Designing a nanobody against a DUF4279 protein

An exposed phenylalanine sits on a beta strand of the DUF4279 domain-containing protein from the Rhizobium/Agrobacterium group. With a nearby tyrosine, it forms an aromatic patch on a surface otherwise rich in charged side chains. This protein is our target, and the binder is a nanobody.

Target sequence: MSAVSRFEITLRISGDHLDPREITTLLGVEPHLAYRKGGVWKTPKGTSVVGRTGLWNVGAKEVDSGNFEEAIARFLSGIPAAPDVFLALASRFKVELFCGLFLDEYNSGLEISPAVMTLMVERGISLDLDIYSSCDSGEDCED

Starting nanobody: DVQLQASGGGSVQAGGSLRLSCVASQNVLFFKSMGWYRQVPGSQRERVALIFGESEYYAGSVEGRFTISRDNAKNSIYLQMNNLKPEDSAVYYCRAKDDVPYWGQGTQVTVSS

Structure prediction before any mutation:
């Protein structure tokens, strides 16, 4: 299989009652983006917009080509919290790895091993993949 | 329910600039990804620019000329289009995705030579 050219991995935790300080304390890492549900602001047309839920994100922005599942394992190992802490969060919030995959080839594949699936399952983490092929950038697949 | 409203299209001569705006009814920082697509009649929509996480990605045909950005205070994303060419003429759509994609209504960009 061809390797995925480039990928990004973000741990995303979301929910209506999310307290970003609690998440930071429990997971032992600082988020790059976090906020509570709420906040009313007006669009330029005067329409009020309210944030629908709370959010806490931490990401490995540049996980270059190579082995995607090794990158997942390495990313999770950088978060000091035990799996039980993640499971408790997952019972209260949506906990997911949000991943962008950017392919160099029209057709590529990757394997997710049982070992990596275990790391995800024991933490209650869902895997969410956005996959972008070379055809997405206006290039016809005929090329 | 999430709604996106795109605006800022218009007519401009080649070499000119336009700035497209897209206002969301949901906090733009919540979306997993946001982007701009364009469509010429009779063709498929093509991705022009994308914000994914903290990174920006561009179609090769617009790289160096277009810049996507996000303004949290106005709950908007933008597409700054510089050095416009006739082949950039299209209907431009903003897209945002949480678990499912949402599309704005298009805004027409017309670049005359």
């Amino acid at each position: 299989m061809s390797a995925v050219s480039r990928f990004e991995i973000t741990l995303r935790i979301s929910g209506d009652h999310l307290d970003p300080r609690e998440i930071t304390t429990l997971l032992g890492v600082e988020p790059h983006l976090a906020y509570r549900k709420g906040g009313v602001w007006k669009t330029p047309k005067g329409t009020s917009v309210v944030g629908r839920t709370g959010l806490w994100n931490v990401g490995a922005k540049e996980v270059d080509s190579g082995n995607f599942e090794e990158a997942i394992a390495r990313f999770l190992s950088g978060i000091p919290a035990a799996p039980d802490v993640f499971l408790a969060l997952a019972s209260r919030f949506k906990v997911e790895l949000f991943c962008g995959l950017f392919l160099d080839e029209y057709n590529s594949g990757l394997e997710i091993s049982p070992a990596v699936m275990t790391l995800m399952v024991e933490r209650g983490i869902s895997l969410d993949l956005d996959i972008y092929s070379s055809c997405d950038s206006g290039e016809d697949c005929e090329d | 329910d999430v709604q996106l409203q795109a605006s800022g299209g218009g007519s401009v001569q080649a070499g000119g600039s336009l700035r497209l705006s897209c206002v969301a009814s949901q906090n733009v920082l919540f979306f997993k990804s946001m982007g701009w697509y364009r469509q010429v009649p009779g063709s498929q929509r093509e991705r022009v620019a994308l914000i994914f996480g903290e990174s920006e990605y561009y179609a090769g045909s617009v790289e160096g000329r277009f810049t996507i950005s996000r303004d949290n205070a106005k709950n908007s994303i933008y597409l700054q289009m510089n050095n416009l060419k006739p082949e950039d003429s299209a209907v431009y759509y903003c897209r945002a995705k949480d678990d499912v994609p949402y599309w704005g209504q298009g805004t027409q960009v017309t670049v005359s030579s």

Every structure and every effect on binding described here is computed rather than measured. Residues are numbered sequentially along each chain, without an antibody numbering scheme. Each round makes substitutions in the reference, the best nanobody so far, and is judged against it.

Round 1 combines Lys32Gln in CDR1 with Ala59Asn in CDR2, and computed binding goes down sharply. In the reference, Lys32 lies against target Phe98 and Arg12 and forms salt bridges with target Glu96 and Asp128, while Ala59 touches target Ser137. The variant cannot be placed reliably on the target. Removing a positive charge from beside these carboxylates is a plausible cause, although the two substitutions are not tested separately.

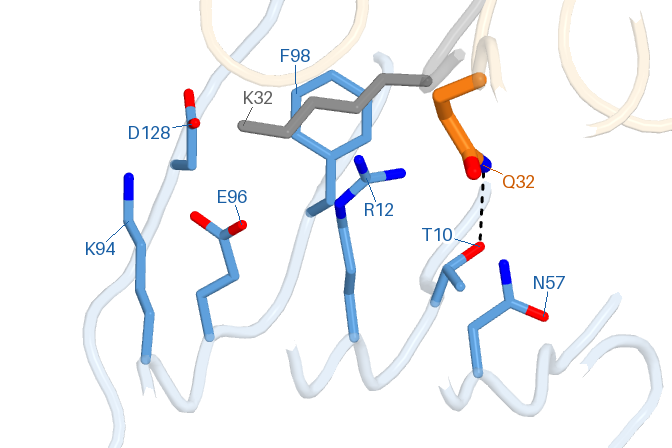
Lys32Gln near target Glu96, Phe98 and Asp128, with the old side chain in gray, the new one in orange and target residues in blue. Each close-up shows one of several predicted models, with close polar atoms joined by dashes; the description keeps to bonds found in a majority of the models.

Round 2 tries Phe30Trp in CDR1 with Asp99His in CDR3, a pair predicted to be harmless. Tryptophan keeps the backbone hydrogen bond to target Arg12, loses the one to Tyr35, and spreads onto target Ser14 and Leu55. Histidine trades a salt bridge with target Lys94 for hydrogen bonds to Lys94 and Asp128. Gains and losses may cancel, and the reference is unchanged.

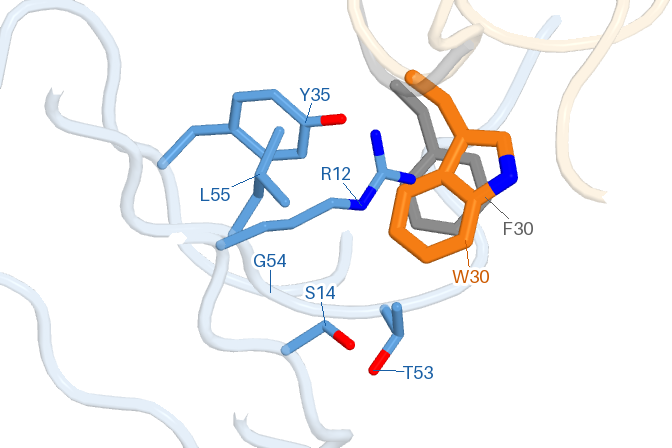
Phe30Trp with target Arg12, Ser14, Tyr35, Thr53 and Leu55.

Round 3 makes Gln26Val in CDR1, and predicted binding stays about level. Valine still rests on target Arg52 but cannot supply glutamine's hydrogen bond to that residue's backbone. Elsewhere, binder Lys74 meets target Pro44. The substitution is not kept.

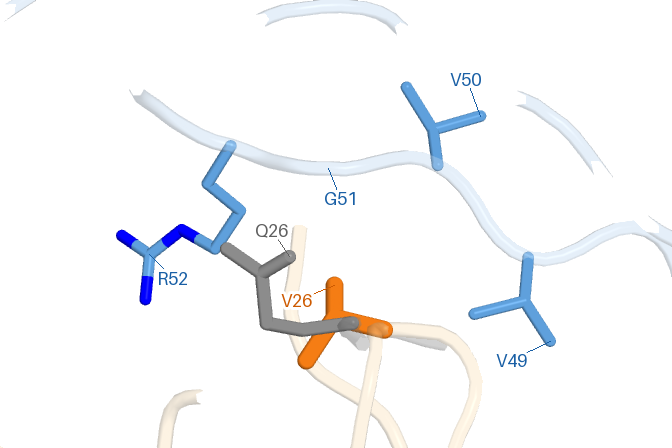
Gln26Val beside target Val49 through Arg52.

Round 4 introduces Leu29Asn in CDR1, which is predicted to strengthen binding. Both side chains lie against target Leu33, and binder Val23 gains a contact with target Thr47. The polar residue may let the loop settle differently, though its own contacts do not explain the gain. This design becomes the reference.

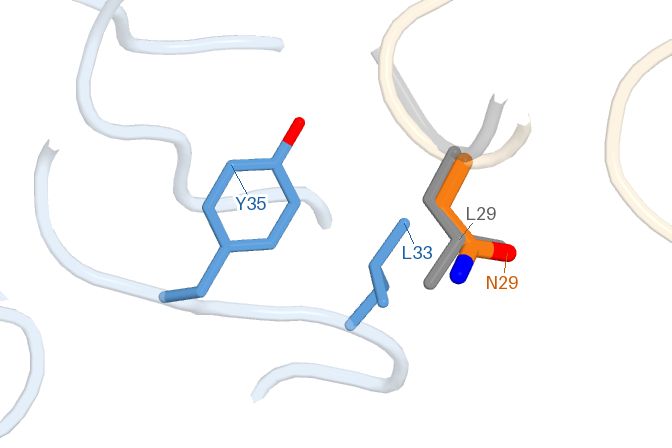
Leu29Asn with target Leu33 and Tyr35.

Round 5 tests Ser33Leu in CDR1, and the modelled interface deteriorates severely. Serine's small hydroxyl group forms a hydrogen bond with target Tyr132, whereas the leucine variant yields no dependable bound structure. Leucine cannot make that bond and probably needs more room than is available. Ser33 stays.

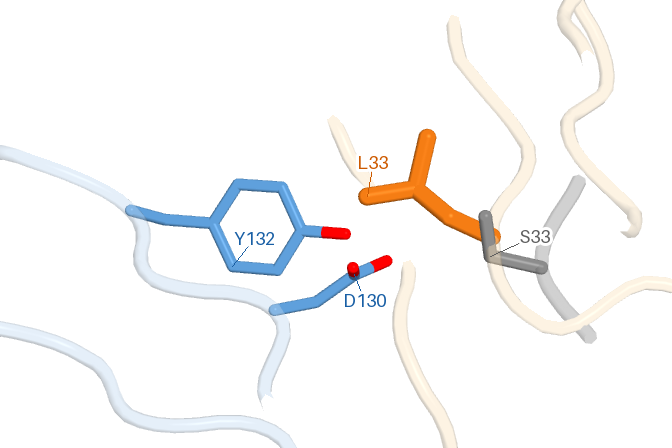
Ser33Leu with target Asp130 and Tyr132.

Round 6 returns to Gln26Val, now alongside Asn29, and computed binding goes up. In this reference the glutamine only leans on target Arg52, so valine preserves the contact without sacrificing a hydrogen bond. Binder Asn27 gains a backbone pairing with target Val50, and binder Phe30 reaches target Arg52. Valine favors an extended backbone, which may help that pairing. Compare round 3: a substitution's effect can depend on its neighbors. Val26 joins the reference.

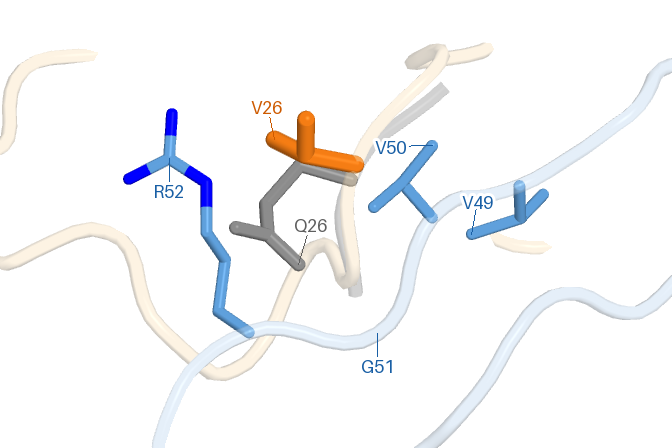
Gln26Val with target Val49, Val50, Gly51 and Arg52.

Round 7 pairs Phe52Ala with Tyr57Gly in CDR2, and predicted binding is weaker. Binder Phe52 covers a broad stretch of the target's strands, including Phe98, Gly100, Phe102 and Tyr132, where the glycine's lack of a side chain presumably leaves room for a ring. Alanine reaches only target Tyr132. At binder position 57, glycine loses tyrosine's hydrogen bond to target Glu8 and most of its contact with Arg6 and Phe102. Lost aromatic packing likely outweighs the contacts gained nearby, and neither substitution is kept.

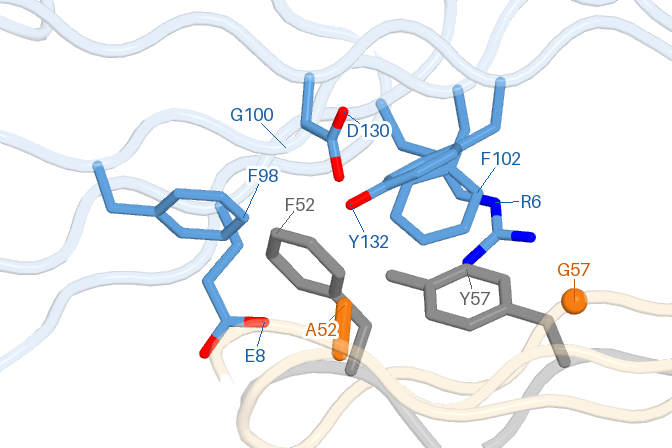
Phe52Ala and Tyr57Gly with target Arg6, Glu8, Phe98, Phe102 and Tyr132.

Round 8 brings Ser33Gln together with Tyr57Phe, and the pair is predicted to be very harmful. Glutamine loses serine's hydrogen bond and merely grazes target Asp130 and Tyr132. Phenylalanine stays on target Phe102 but has no hydroxyl for target Glu8, and binder Leu50 slips off Phe102. Either lost hydrogen bond could matter. The reference stands.

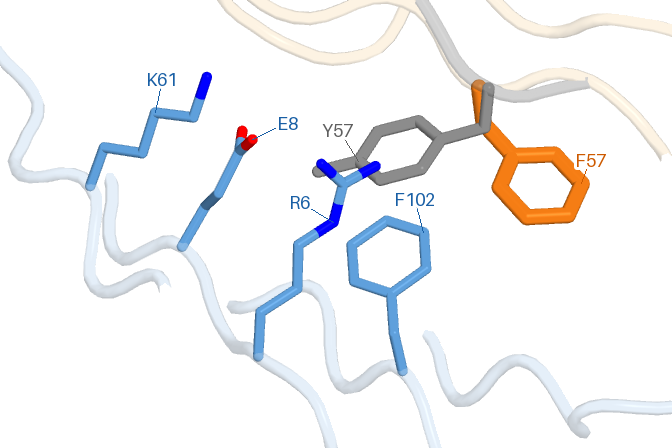
Tyr57Phe with target Arg6, Glu8 and Phe102.

Round 9 makes Asn29Phe and Ala59Met, and computed binding goes down steeply. Asparagine sits against target Leu33 and Tyr35, whereas phenylalanine meets Tyr35, Trp41 and Val49, and the nanobody shifts on the target. Despite new salt bridges elsewhere, binder Ser25 and Asn27 lose their backbone pairing with target Val50. Neither residue at binder position 59 holds a lasting contact, so the bulky ring is the likelier cause, though this is not isolated. Both are discarded.

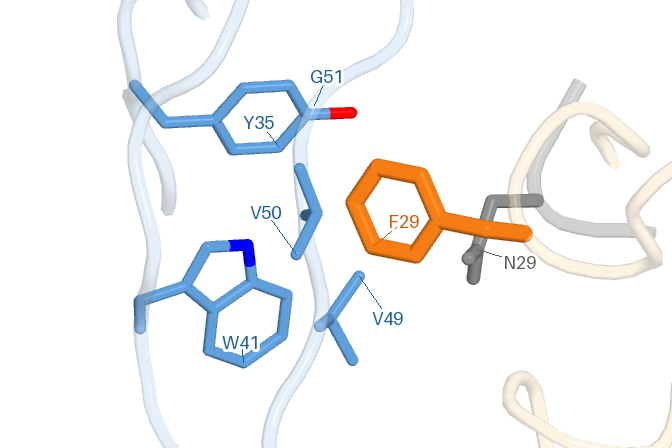
Asn29Phe near target Tyr35, Trp41 and Val49, with the old binder superimposed on the new pose.

Round 10 tries Leu50Ser with Phe52Leu in CDR2, and predicted binding is far weaker. Binder Leu50 spans target Phe102 and Tyr132, while serine hardly reaches the tyrosine. Leucine at position 52 retains part of the ring's footprint but gives up target Glu8, Phe98, Cys99 and Asp130. The backbone pairing with target Val50 also disappears, suggesting that a thinner hydrophobic center unsettles distant contacts. The reference is retained.

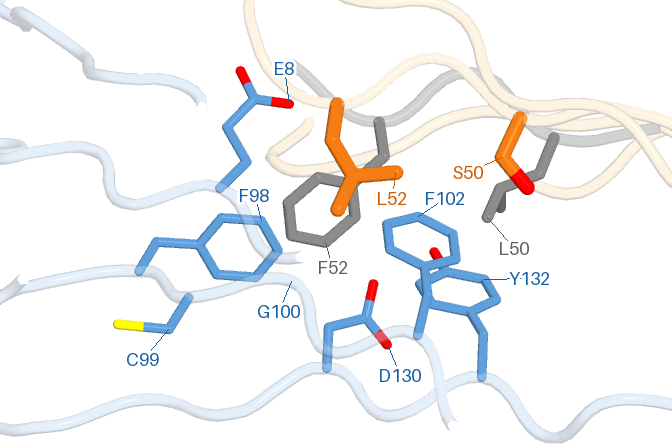
Phe52Leu and Leu50Ser with target Phe98, Gly100, Phe102 and Tyr132.

Round 11 tests Tyr57Arg, which is predicted to be harmless. Arginine still lies along target Phe102 and replaces the hydrogen bond to target Glu8 with a salt bridge. It also brings a positive charge close to target Arg6, which may offset the benefit. The reference keeps its tyrosine.

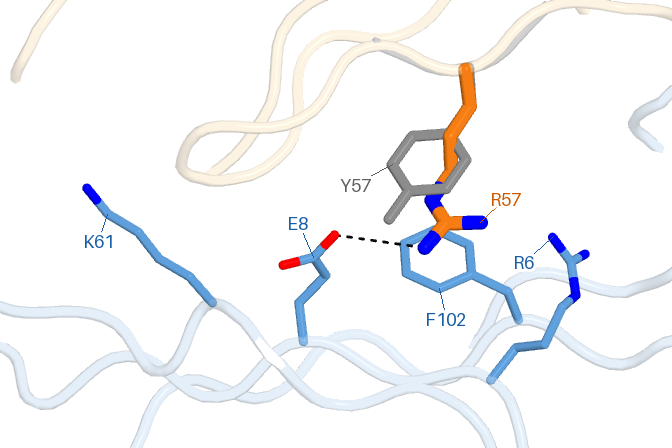
Tyr57Arg with target Arg6, Glu8, Lys61 and Phe102.

Round 12 introduces Phe30Tyr, and the modelled interface improves. Tyrosine keeps the same backbone hydrogen bonds to target Arg12 and Tyr35 and the same packing against Arg52 and Thr53. Binder Arg47, in the framework, gains a hydrogen bond to the backbone of target Ser133. The added hydroxyl has no evident partner, so the local contacts leave the gain unexplained. Tyr30 is carried forward.

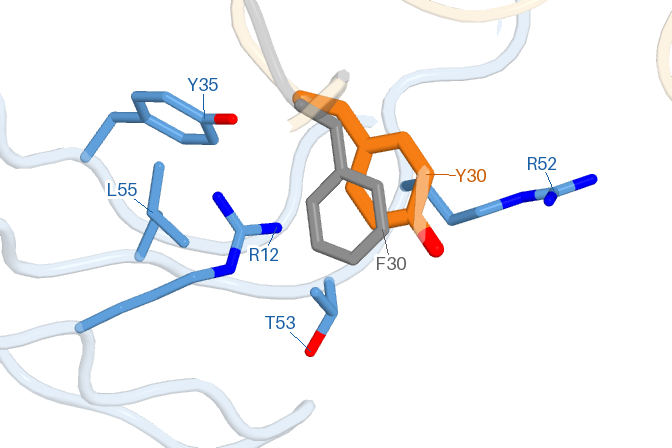
Phe30Tyr with target Arg12, Tyr35, Arg52 and Thr53.

Round 13 makes Leu50Trp, which is predicted to weaken binding greatly. Leucine fits against target Phe102 and Tyr132, but with tryptophan no trustworthy arrangement of the complex emerges. The large, rigid indole probably overfills the space, even though its neighbors are aromatic. Leu50 remains.

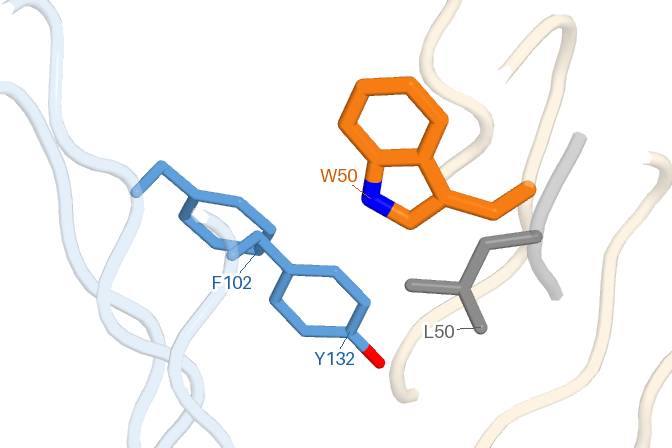
Leu50Trp with target Phe102 and Tyr132.

Round 14 combines Glu54Gln with Tyr57Arg in CDR2, and predicted binding is stronger. Where glutamate only touches target His32, glutamine also hydrogen bonds to it, and its backbone bonds to target Glu8. Arginine again lies on target Phe102 near Arg6, but now forms salt bridges with both Glu8 and Asp64. A more positive loop may suit these acidic residues. Arginine alone made little difference on an earlier reference and glutamine is untested alone, so the credit belongs to the pair. Both enter the reference.

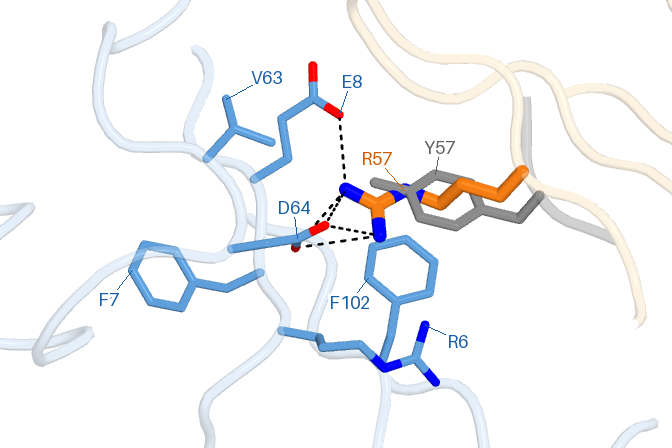
Tyr57Arg with target Arg6, Glu8, Asp64 and Phe102.

Round 15 pairs Tyr30Gly with Phe52Gly, and the modelled interface deteriorates badly. Binder Gly30 keeps only the backbone hydrogen bond to target Arg12, and Gly52 scarcely brushes target Glu8 and Phe102. Binder Asn27 also loses its contacts with target Tyr35, Gly51 and Arg52. Removing both rings probably costs packing and loosens the loops, and the variant is set aside.

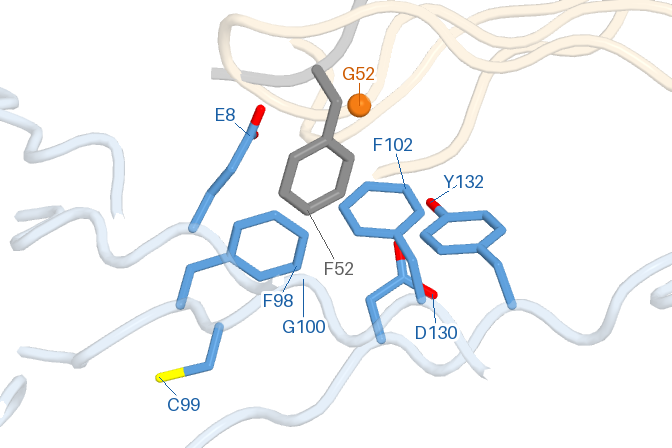
Phe52Gly with target Glu8, Phe98, Gly100, Phe102 and Tyr132.

The best design is the reference from round 14, carrying Gln26Val, Leu29Asn, Phe30Tyr, Glu54Gln and Tyr57Arg. Its predicted binding is far stronger than that of the starting nanobody, and its interface is modelled with confidence.

Final nanobody: DVQLQASGGGSVQAGGSLRLSCVASVNVNYFKSMGWYRQVPGSQRERVALIFGQSERYAGSVEGRFTISRDNAKNSIYLQMNNLKPEDSAVYYCRAKDDVPYWGQGTQVTVSS

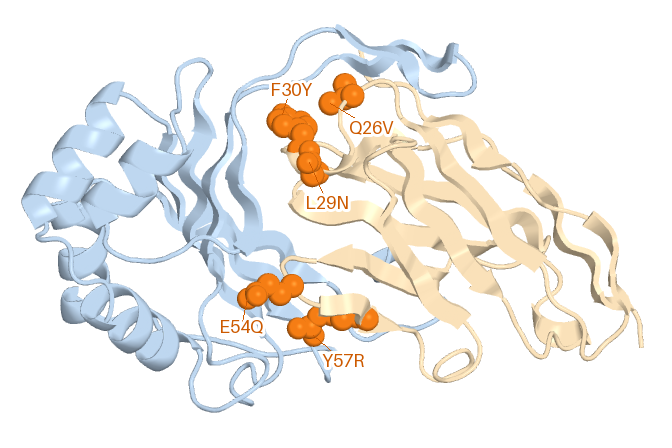
The whole final complex, with the target in pale blue, the binder in pale orange and side chains that differ from the start as orange spheres.

Against this target, the predictions favor a closely fitted hydrophobic center: an aromatic ring at binder position 52 and a medium-sized leucine at 50, covering target Phe102 and Tyr132. Beside them, they favor a small hydrogen-bonding serine at 33 and, more tentatively, a positive charge at 32 facing target Glu96 and Asp128.

Around that center, the favored binder has valine at 26, asparagine at 29 and tyrosine at 30, with its backbone paired to target Val50. It also has glutamine at 54 together with arginine at 57, facing target His32, Glu8 and Asp64. The predictions argue against bulk at binder positions 33 and 50, and against combinations that shrink the central side chains, neutralize Lys32, leave position 57 without a polar group for target Glu8, or disturb the backbone pairing.